User: The target is a glyoxalase/fosfomycin resistance/dioxygenase domain-containing protein from Myxococcota: MKVTRIVPLHVVDRIEPVLPFWCEAMGFSVVVEVPHDDAKGFVLLARDGEEIMLQTAASVRADLGDLEPFPTSLLYVNVASLDEVLAALPPGTKPVVGPRKTFYGADEVFVRDPAGTLVGFAQHTE

The starting nanobody is: EVQLVESGGGVVQPGGSLRLSCVASRINYRLFFTAWYRQTPGNQRDWLATIFGDISKTYADSVKGRFTVSRDNAKNTVYLQMNSLRPEDTALYYCRDRLYDYWGQGTLVTVSS

The two are predicted to dock like this:
Amino acid sequence: MKVTRIVPLHVVDRIEPVLPFWCEAMGFSVVVEVPHDDAKGFVLLARDGEEIMLQTAASVRADLGDLEPFPTSLLYVNVASLDEVLAALPPGTKPVVGPRKTFYGADEVFVRDPAGTLVGFAQHTE
Amino acid sequence: EVQLVESGGGVVQPGGSLRLSCVASRINYRLFFTAWYRQTPGNQRDWLATIFGDISKTYADSVKGRFTVSRDNAKNTVYLQMNSLRPEDTALYYCRDRLYDYWGQGTLVTVSS
């Protein structure tokens, strides 16, 4: 199994009030912006080749559903092979979301680790 | 293996325009999530613009209003339209596929009088 990138995703109530910390103070740039309802629903922040995602709780709920407990953060883990991830999951691990194919061409599965952390594994396909 | 190929670079006078193109080496590899960068010698690559499908276009402040990113789905091509070019826009320009992190080889843009 090859992990190619890990990007933390921070779940927030609203993105706009958080941006001054990351952009003005910490020097990140908003390099992707996706609306949800009449506001920012998702942003990808980047600096020095490193990335952080912010997503509103409303946008996460629309994408992933009403999760219990609802996440305040998750890890988005890019892998070369999602099938290898699924084969390696400990017995009794049930996906919380997926496996699914997204409109942007990724195969994804979301699981919880034993500490309850939500982890999204993604294989980007052609 | 997919390679991205940039084209459309060249020499242009200040105030001029160029259109850069980005294509994939394989005909069936869809460019859906693509970003443009530029690099001057001795510096890191600077992000310029991102196009995410039909959902969003995002621009760096340094190029907002002068540069436009677009996608032609039928030609599977991403463009960077560069207007009102300045000498400081002189750089090697790259496209990047954000789904697999493929890069192109770059196309040189020189803005000089």

Where does it sit?

Expert: With each chain numbered sequentially, CDR2 lies along the target's Val31 to Val34 strand, CDR1 and CDR2 meet its Phe103 and Tyr104 loop, and CDR3 reaches its Arg5, Glu51 and His124. All structures and binding effects here are computed estimates, untested by experiment. Each step alters the parent, the best nanobody so far.

User: Tell me whether arginine 98 to tryptophan affects binding.

Expert: It seems to: predicted binding improves greatly. In CDR3, Arg98 forms a salt bridge with target Glu51. Trp98 hydrogen-bonds to that glutamate instead, rests against target Arg5 and Leu44, and bonds to Arg5 through its backbone. The indole probably suits this partly polar, partly greasy patch while removing a positive charge near Arg5. This becomes the parent.

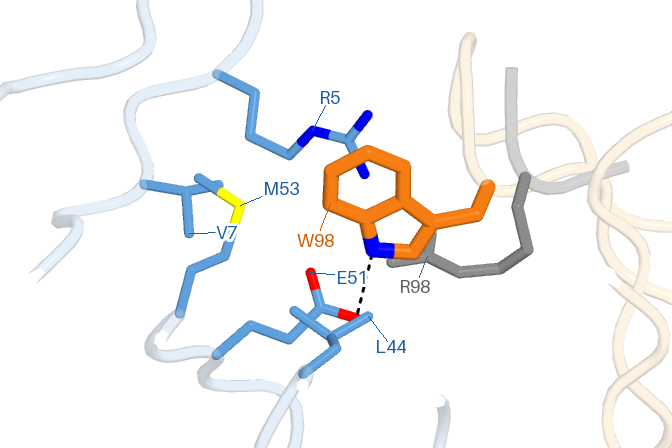
Arginine 98 to tryptophan, old side chain gray and new orange, with target Arg5, Leu44 and Glu51 in blue. Each close-up shows one of several predicted models, with close polar atoms joined by dashes; a bond that most other predictions lack is treated as absent in the text.

User: Threonine 50 to serine with isoleucine 55 to leucine: good idea or bad?

Expert: Bad idea; predicted binding drops sharply. In the parent's CDR2, Thr50 hydrogen-bonds to the backbone of target Val31 and touches Val32, while Ile55 nestles against target Val34 and Phe103. The variant cannot be placed reliably, so the cause is unclear.

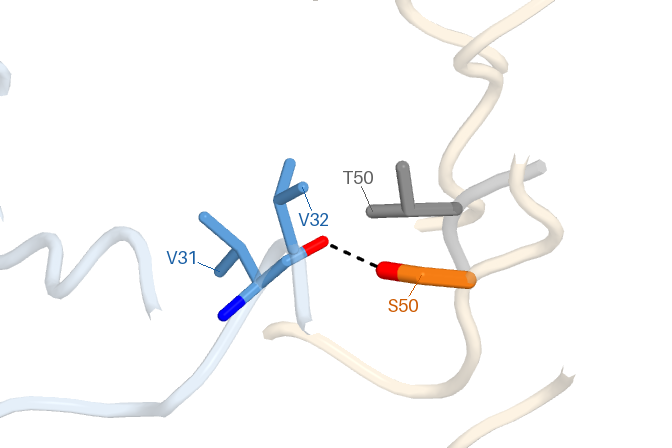
Threonine 50 to serine beside target Val31 and Val32.

User: Is threonine 58 to lysine worth synthesizing for tighter binding?

Expert: Probably not; modelled binding looks unchanged. This CDR2 residue trades a hydrogen bond to the backbone of target Val31 for a salt bridge with Glu33, still lying along the strand's valines. The exchange may simply break even, and the parent keeps threonine.

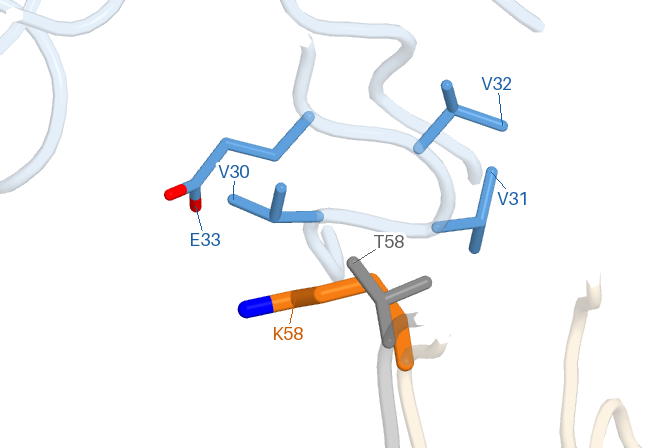
Threonine 58 to lysine along target Val30 through Glu33.

User: Does arginine 26 to glutamine with tyrosine 100 to serine affect binding?

Expert: It seems to: predicted binding improves. Neither residue at CDR1 position 26 holds a lasting contact. In CDR3, Tyr100 leans on target His124 and bonds to the Thr125 backbone, whereas Ser100 only grazes His124. Binder Asp101 gains contact with target Arg5, but the contacts don't readily explain the improvement. Both substitutions carry forward.

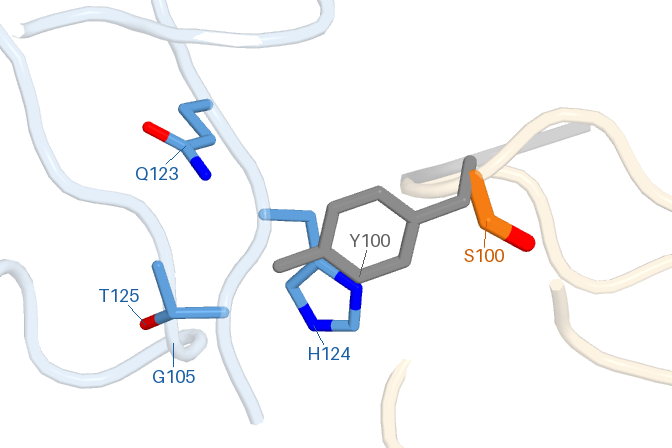
Tyrosine 100 to serine near target His124 and Thr125.

User: Serine 56 to methionine: good idea or bad?

Expert: Bad idea; computed affinity falls steeply. Ser56 in CDR2 hydrogen-bonds to the backbone of target Glu33. Methionine lies against target Glu33 and Pro35 but lacks the hydroxyl, and binder Ile55 loses contact with target Val34. This strand edge probably needs a small polar partner.

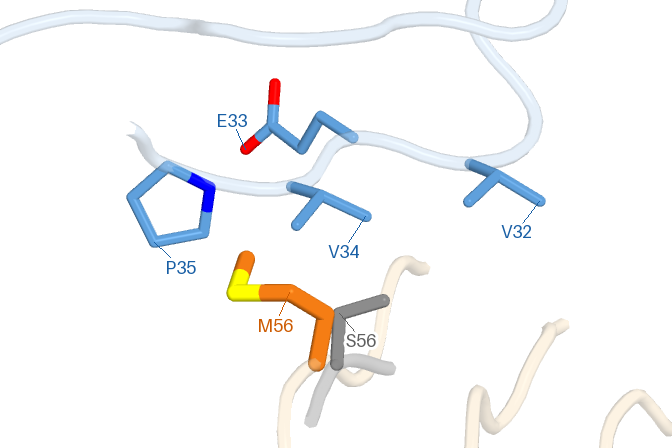
Serine 56 to methionine beside target Glu33 and Pro35.

User: Is isoleucine 55 to aspartate worth making?

Expert: No, it is predicted to bind far worse. No dependable pose emerges, but Ile55 covers target Val34 and Phe103, and burying a carboxylate against those nonpolar side chains is probably costly.

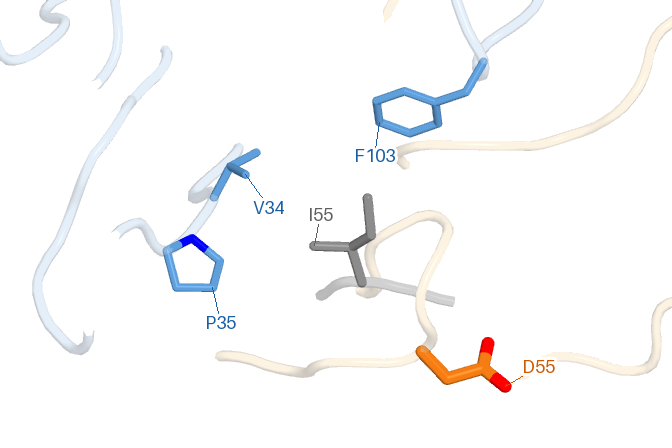
Isoleucine 55 to aspartate near target Val34 and Phe103.

User: Tell me whether glutamine 26 to lysine with threonine 58 to lysine affects binding.

Expert: It seems to: modelled binding improves. Position 26 still has no stable partner. Lys58 again swaps the bond to target Val31 for a salt bridge with Glu33, and binder Thr50 settles against target Val31. Since Lys58 alone is neutral in an earlier parent, the gain could reflect Lys26, the pairing or the changed background. Both lysines join the parent.

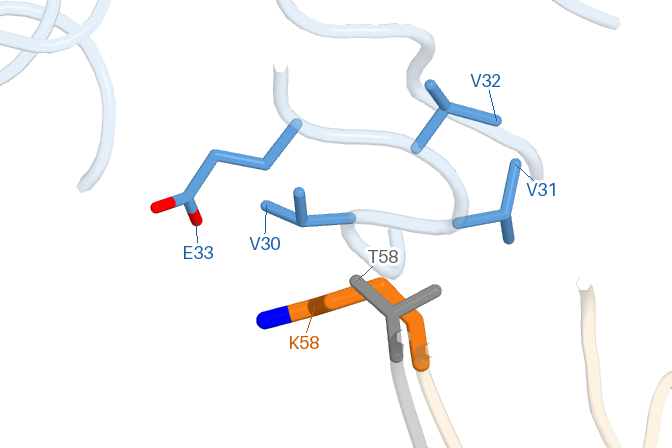
Threonine 58 to lysine with target Val30, Val31 and Glu33.

User: Threonine 50 to valine with phenylalanine 52 to isoleucine: good idea or bad?

Expert: Bad idea; predicted binding drops sharply, and the pose is uncertain. Valine lacks the hydroxyl that Thr50 offers the backbone of target Val31. Isoleucine removes the CDR2 ring that spans target Val32, Val34, Phe103 and Tyr104. Either loss could be responsible.

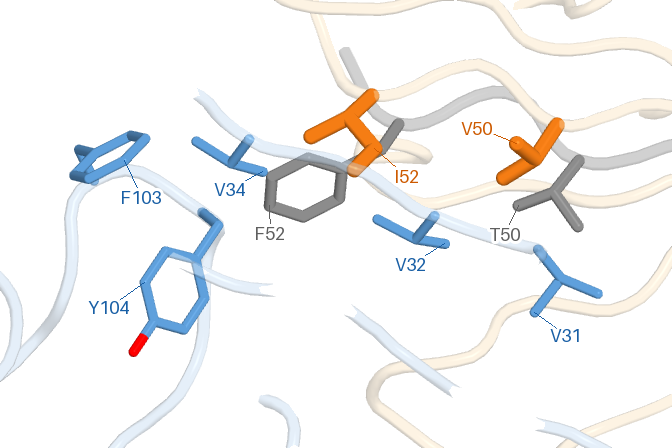
Threonine 50 to valine and phenylalanine 52 to isoleucine among target Val31, Val32, Val34, Phe103 and Tyr104.

User: Is phenylalanine 52 to isoleucine worth synthesizing alone?

Expert: No, it is expected to bind far worse. Ile52 keeps target Val32 but no longer reaches Val34, Phe103 or Tyr104, and binder Phe33 loses target Leu44. Hydrophobicity alone seems insufficient: bridging the strand and loop probably takes a broad aromatic ring.

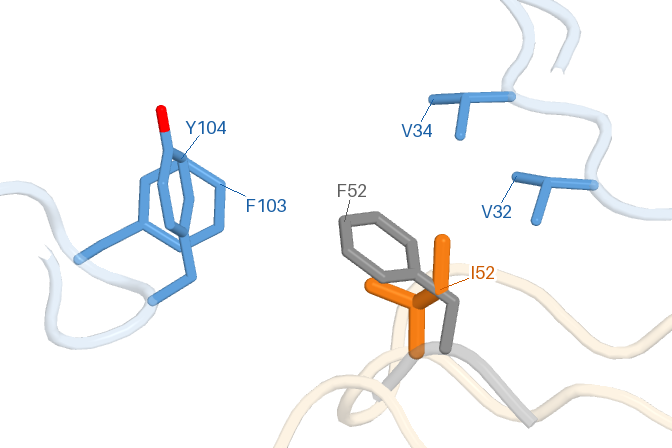
Phenylalanine 52 to isoleucine with target Val32, Val34, Phe103 and Tyr104.

User: Does isoleucine 55 to tyrosine affect binding?

Expert: It seems to: predicted binding weakens greatly. Without a trustworthy pose, the new contacts are unknown. The space beside target Val34 and Phe103 may fit isoleucine closely and exclude a larger ring with a polar tip.

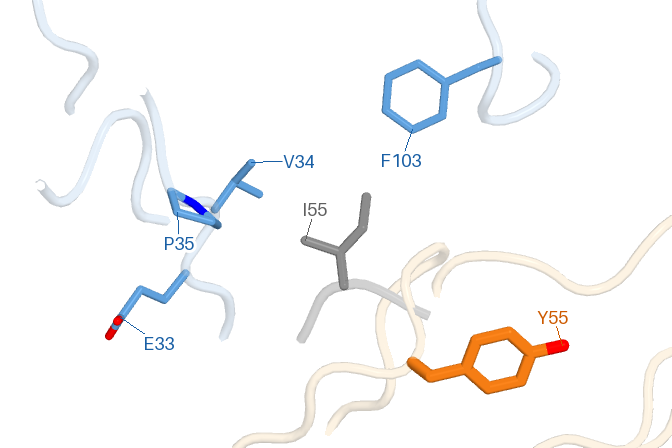
Isoleucine 55 to tyrosine, laid onto the parent's pose, near target Val34 and Phe103.

User: Tyrosine 29 to isoleucine with threonine 50 to glycine: good idea or bad?

Expert: Bad idea; computed affinity falls steeply. Tyr29 in CDR1 both touches and hydrogen-bonds to target His124, as Thr50 does with target Val31. Neither replacement has a side chain able to make those bonds, but the variant's placement is unresolved and blame cannot be divided.

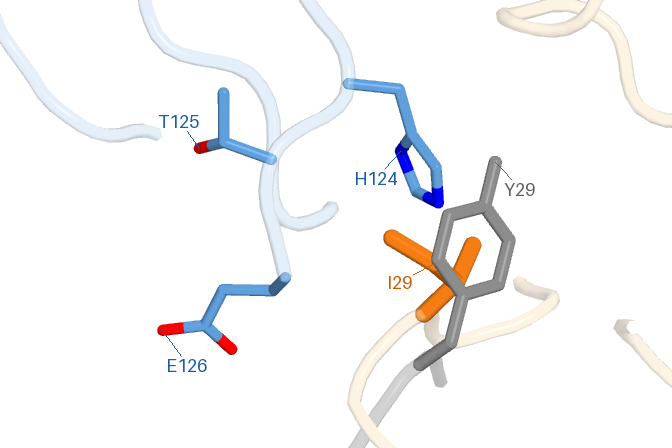
Tyrosine 29 to isoleucine beside target His124, Thr125 and Glu126.

User: Is phenylalanine 52 to arginine with aspartate 101 to tyrosine worth making?

Expert: No, it is predicted to bind far worse, with no reliable pose. Arginine would bring charge into the target's valine and aromatic cluster, while tyrosine removes a CDR3 negative charge beside target Arg5. Both are plausible causes.

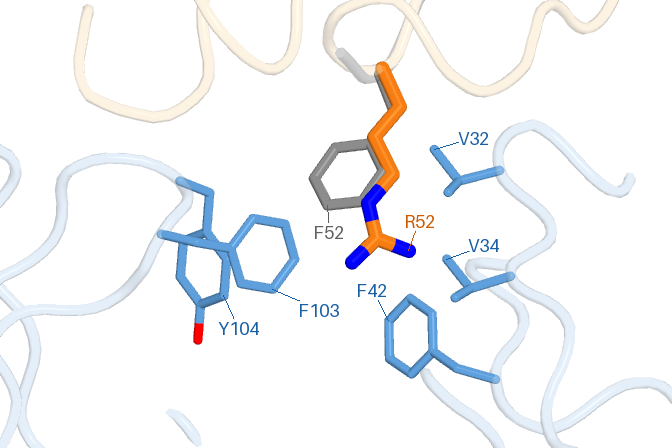
Phenylalanine 52 to arginine, laid onto the parent's pose, among target Val32, Val34, Phe103 and Tyr104.

User: Tell me whether lysine 58 to asparagine affects binding.

Expert: It doesn't appear to; predicted binding holds steady. Asn58 replaces the salt bridge to target Glu33 with hydrogen bonds to that residue's side chain and backbone, and rests on Val31 and Val32. Different polar arrangements seem to serve equally here. The parent keeps lysine.

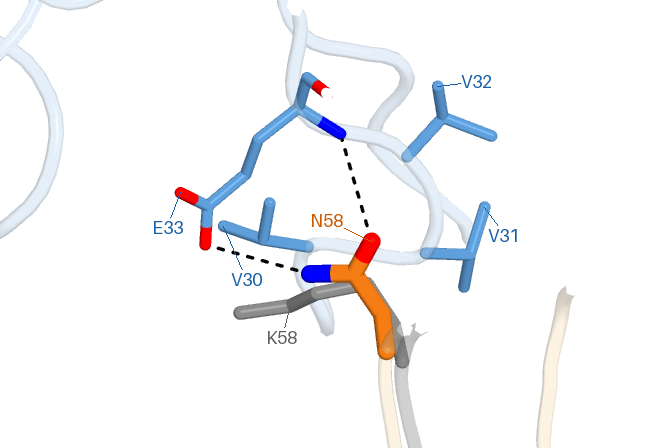
Lysine 58 to asparagine along target Val30 through Glu33.

User: Lysine 58 to valine with aspartate 101 to threonine: good idea or bad?

Expert: Bad idea; modelled binding drops. Val58 touches target Val31 and Val32 but cannot pair with Glu33. Binder position 101 shifts from target Arg5 to Thr4, and binder Arg96 loses its salt bridge with target Glu51. These polar losses may outweigh extra packing by Trp98.

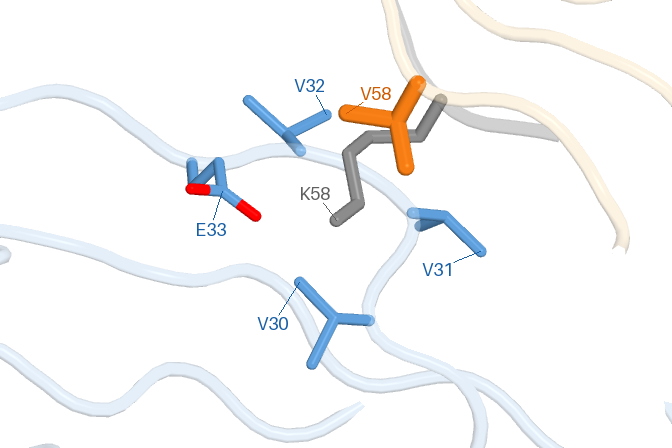
Lysine 58 to valine beside target Val31, Val32 and Glu33.

User: Is lysine 58 to phenylalanine with aspartate 97 to glutamate worth synthesizing?

Expert: No, it is expected to bind far worse. Phe58 spreads over target Val30 through Glu33 without a salt bridge. In CDR3, Asp97 hydrogen-bonds to target His124, which the longer Glu97 merely brushes, and binder Tyr29 loses its bond to that histidine too. Either substitution could do the damage.

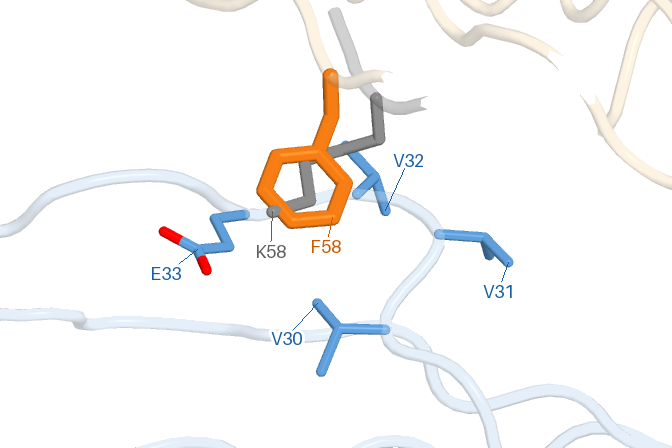
Lysine 58 to phenylalanine along target Val30 through Glu33.

User: Does arginine 30 to valine with serine 100 to tyrosine affect binding?

Expert: It seems to: predicted binding weakens greatly. Arg30 in CDR1 bonds to the backbones of target Phe103 and Glu126, whereas its valine replacement only skims target His124. Tyr100 adds contact with target Gln123 and a bond to the His124 backbone. Losing arginine's anchoring may dominate, though neither substitution is isolated.

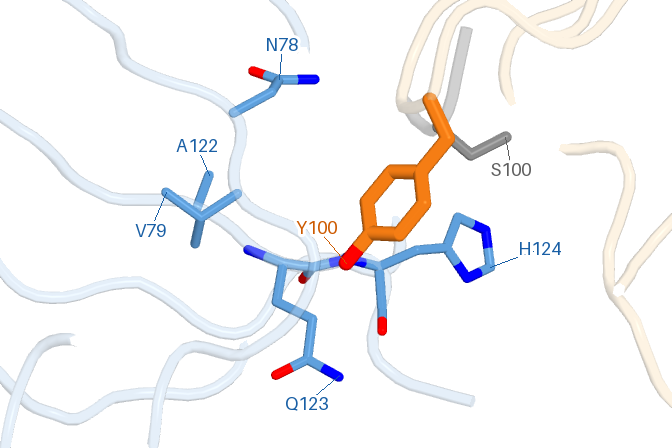
Serine 100 to tyrosine near target Gln123 and His124.

User: Phenylalanine 52 to tyrosine with leucine 99 to tyrosine: good idea or bad?

Expert: Good idea; predicted affinity rises. Tyr52 keeps a ring against target Val32, Val34 and Tyr104, though not Phe103. In CDR3, Leu99 touches target Tyr104 and His124 and bonds through its backbone to Arg5 and Asn78. Tyr99 instead hydrogen-bonds to target Tyr76 and fits among Asn78, Ala106 and His124. Binder Thr50 loses its hydrogen bond, but Trp98 gains target Val7, Met53 and Asn78. Fuller coverage of the sheet may explain the gain, which belongs to the pair. Both are kept.

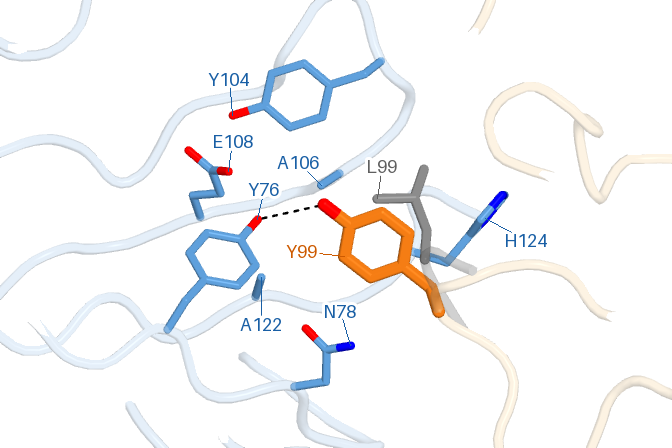
Leucine 99 to tyrosine among target Tyr76, Asn78, Ala106 and His124.

User: Which design is best overall?

Expert: That last one: EVQLVESGGGVVQPGGSLRLSCVASKINYRLFFTAWYRQTPGNQRDWLATIYGDISKKYADSVKGRFTVSRDNAKNTVYLQMNSLRPEDTALYYCRDWYSDYWGQGTLVTVSS

It carries Lys26, Tyr52, Lys58, Trp98, Tyr99 and Ser100, has a confidently modelled interface, and is predicted to bind far better than the start.

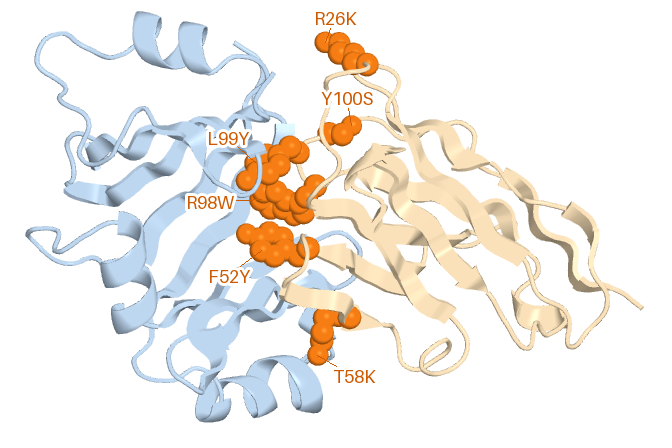
The final complex, target pale blue and binder pale orange, with side chains changed from the start as orange spheres.

User: What does this target want from a binder?

Expert: The predictions favor aromatics capable of hydrogen bonding in CDR3. Trp98, against target Arg5, Leu44 and Glu51, is the clearest gain. Tyr99, beside target Tyr76, succeeds as part of a pair.

In CDR2, they favor phenylalanine or tyrosine at 52 and isoleucine at 55, bridging the target's valine-rich strand and aromatic loop. Along that strand they favor serine at 56 and a polar residue at 58, where lysine, threonine and asparagine fare similarly. Binder Tyr29, Arg30, Thr50, Asp97 and Asp101 look worth keeping, though that evidence comes only from paired substitutions.

They disfavor losing the ring at 52, placing aspartate or tyrosine at 55, and trading the strand's polar partners for greasy side chains.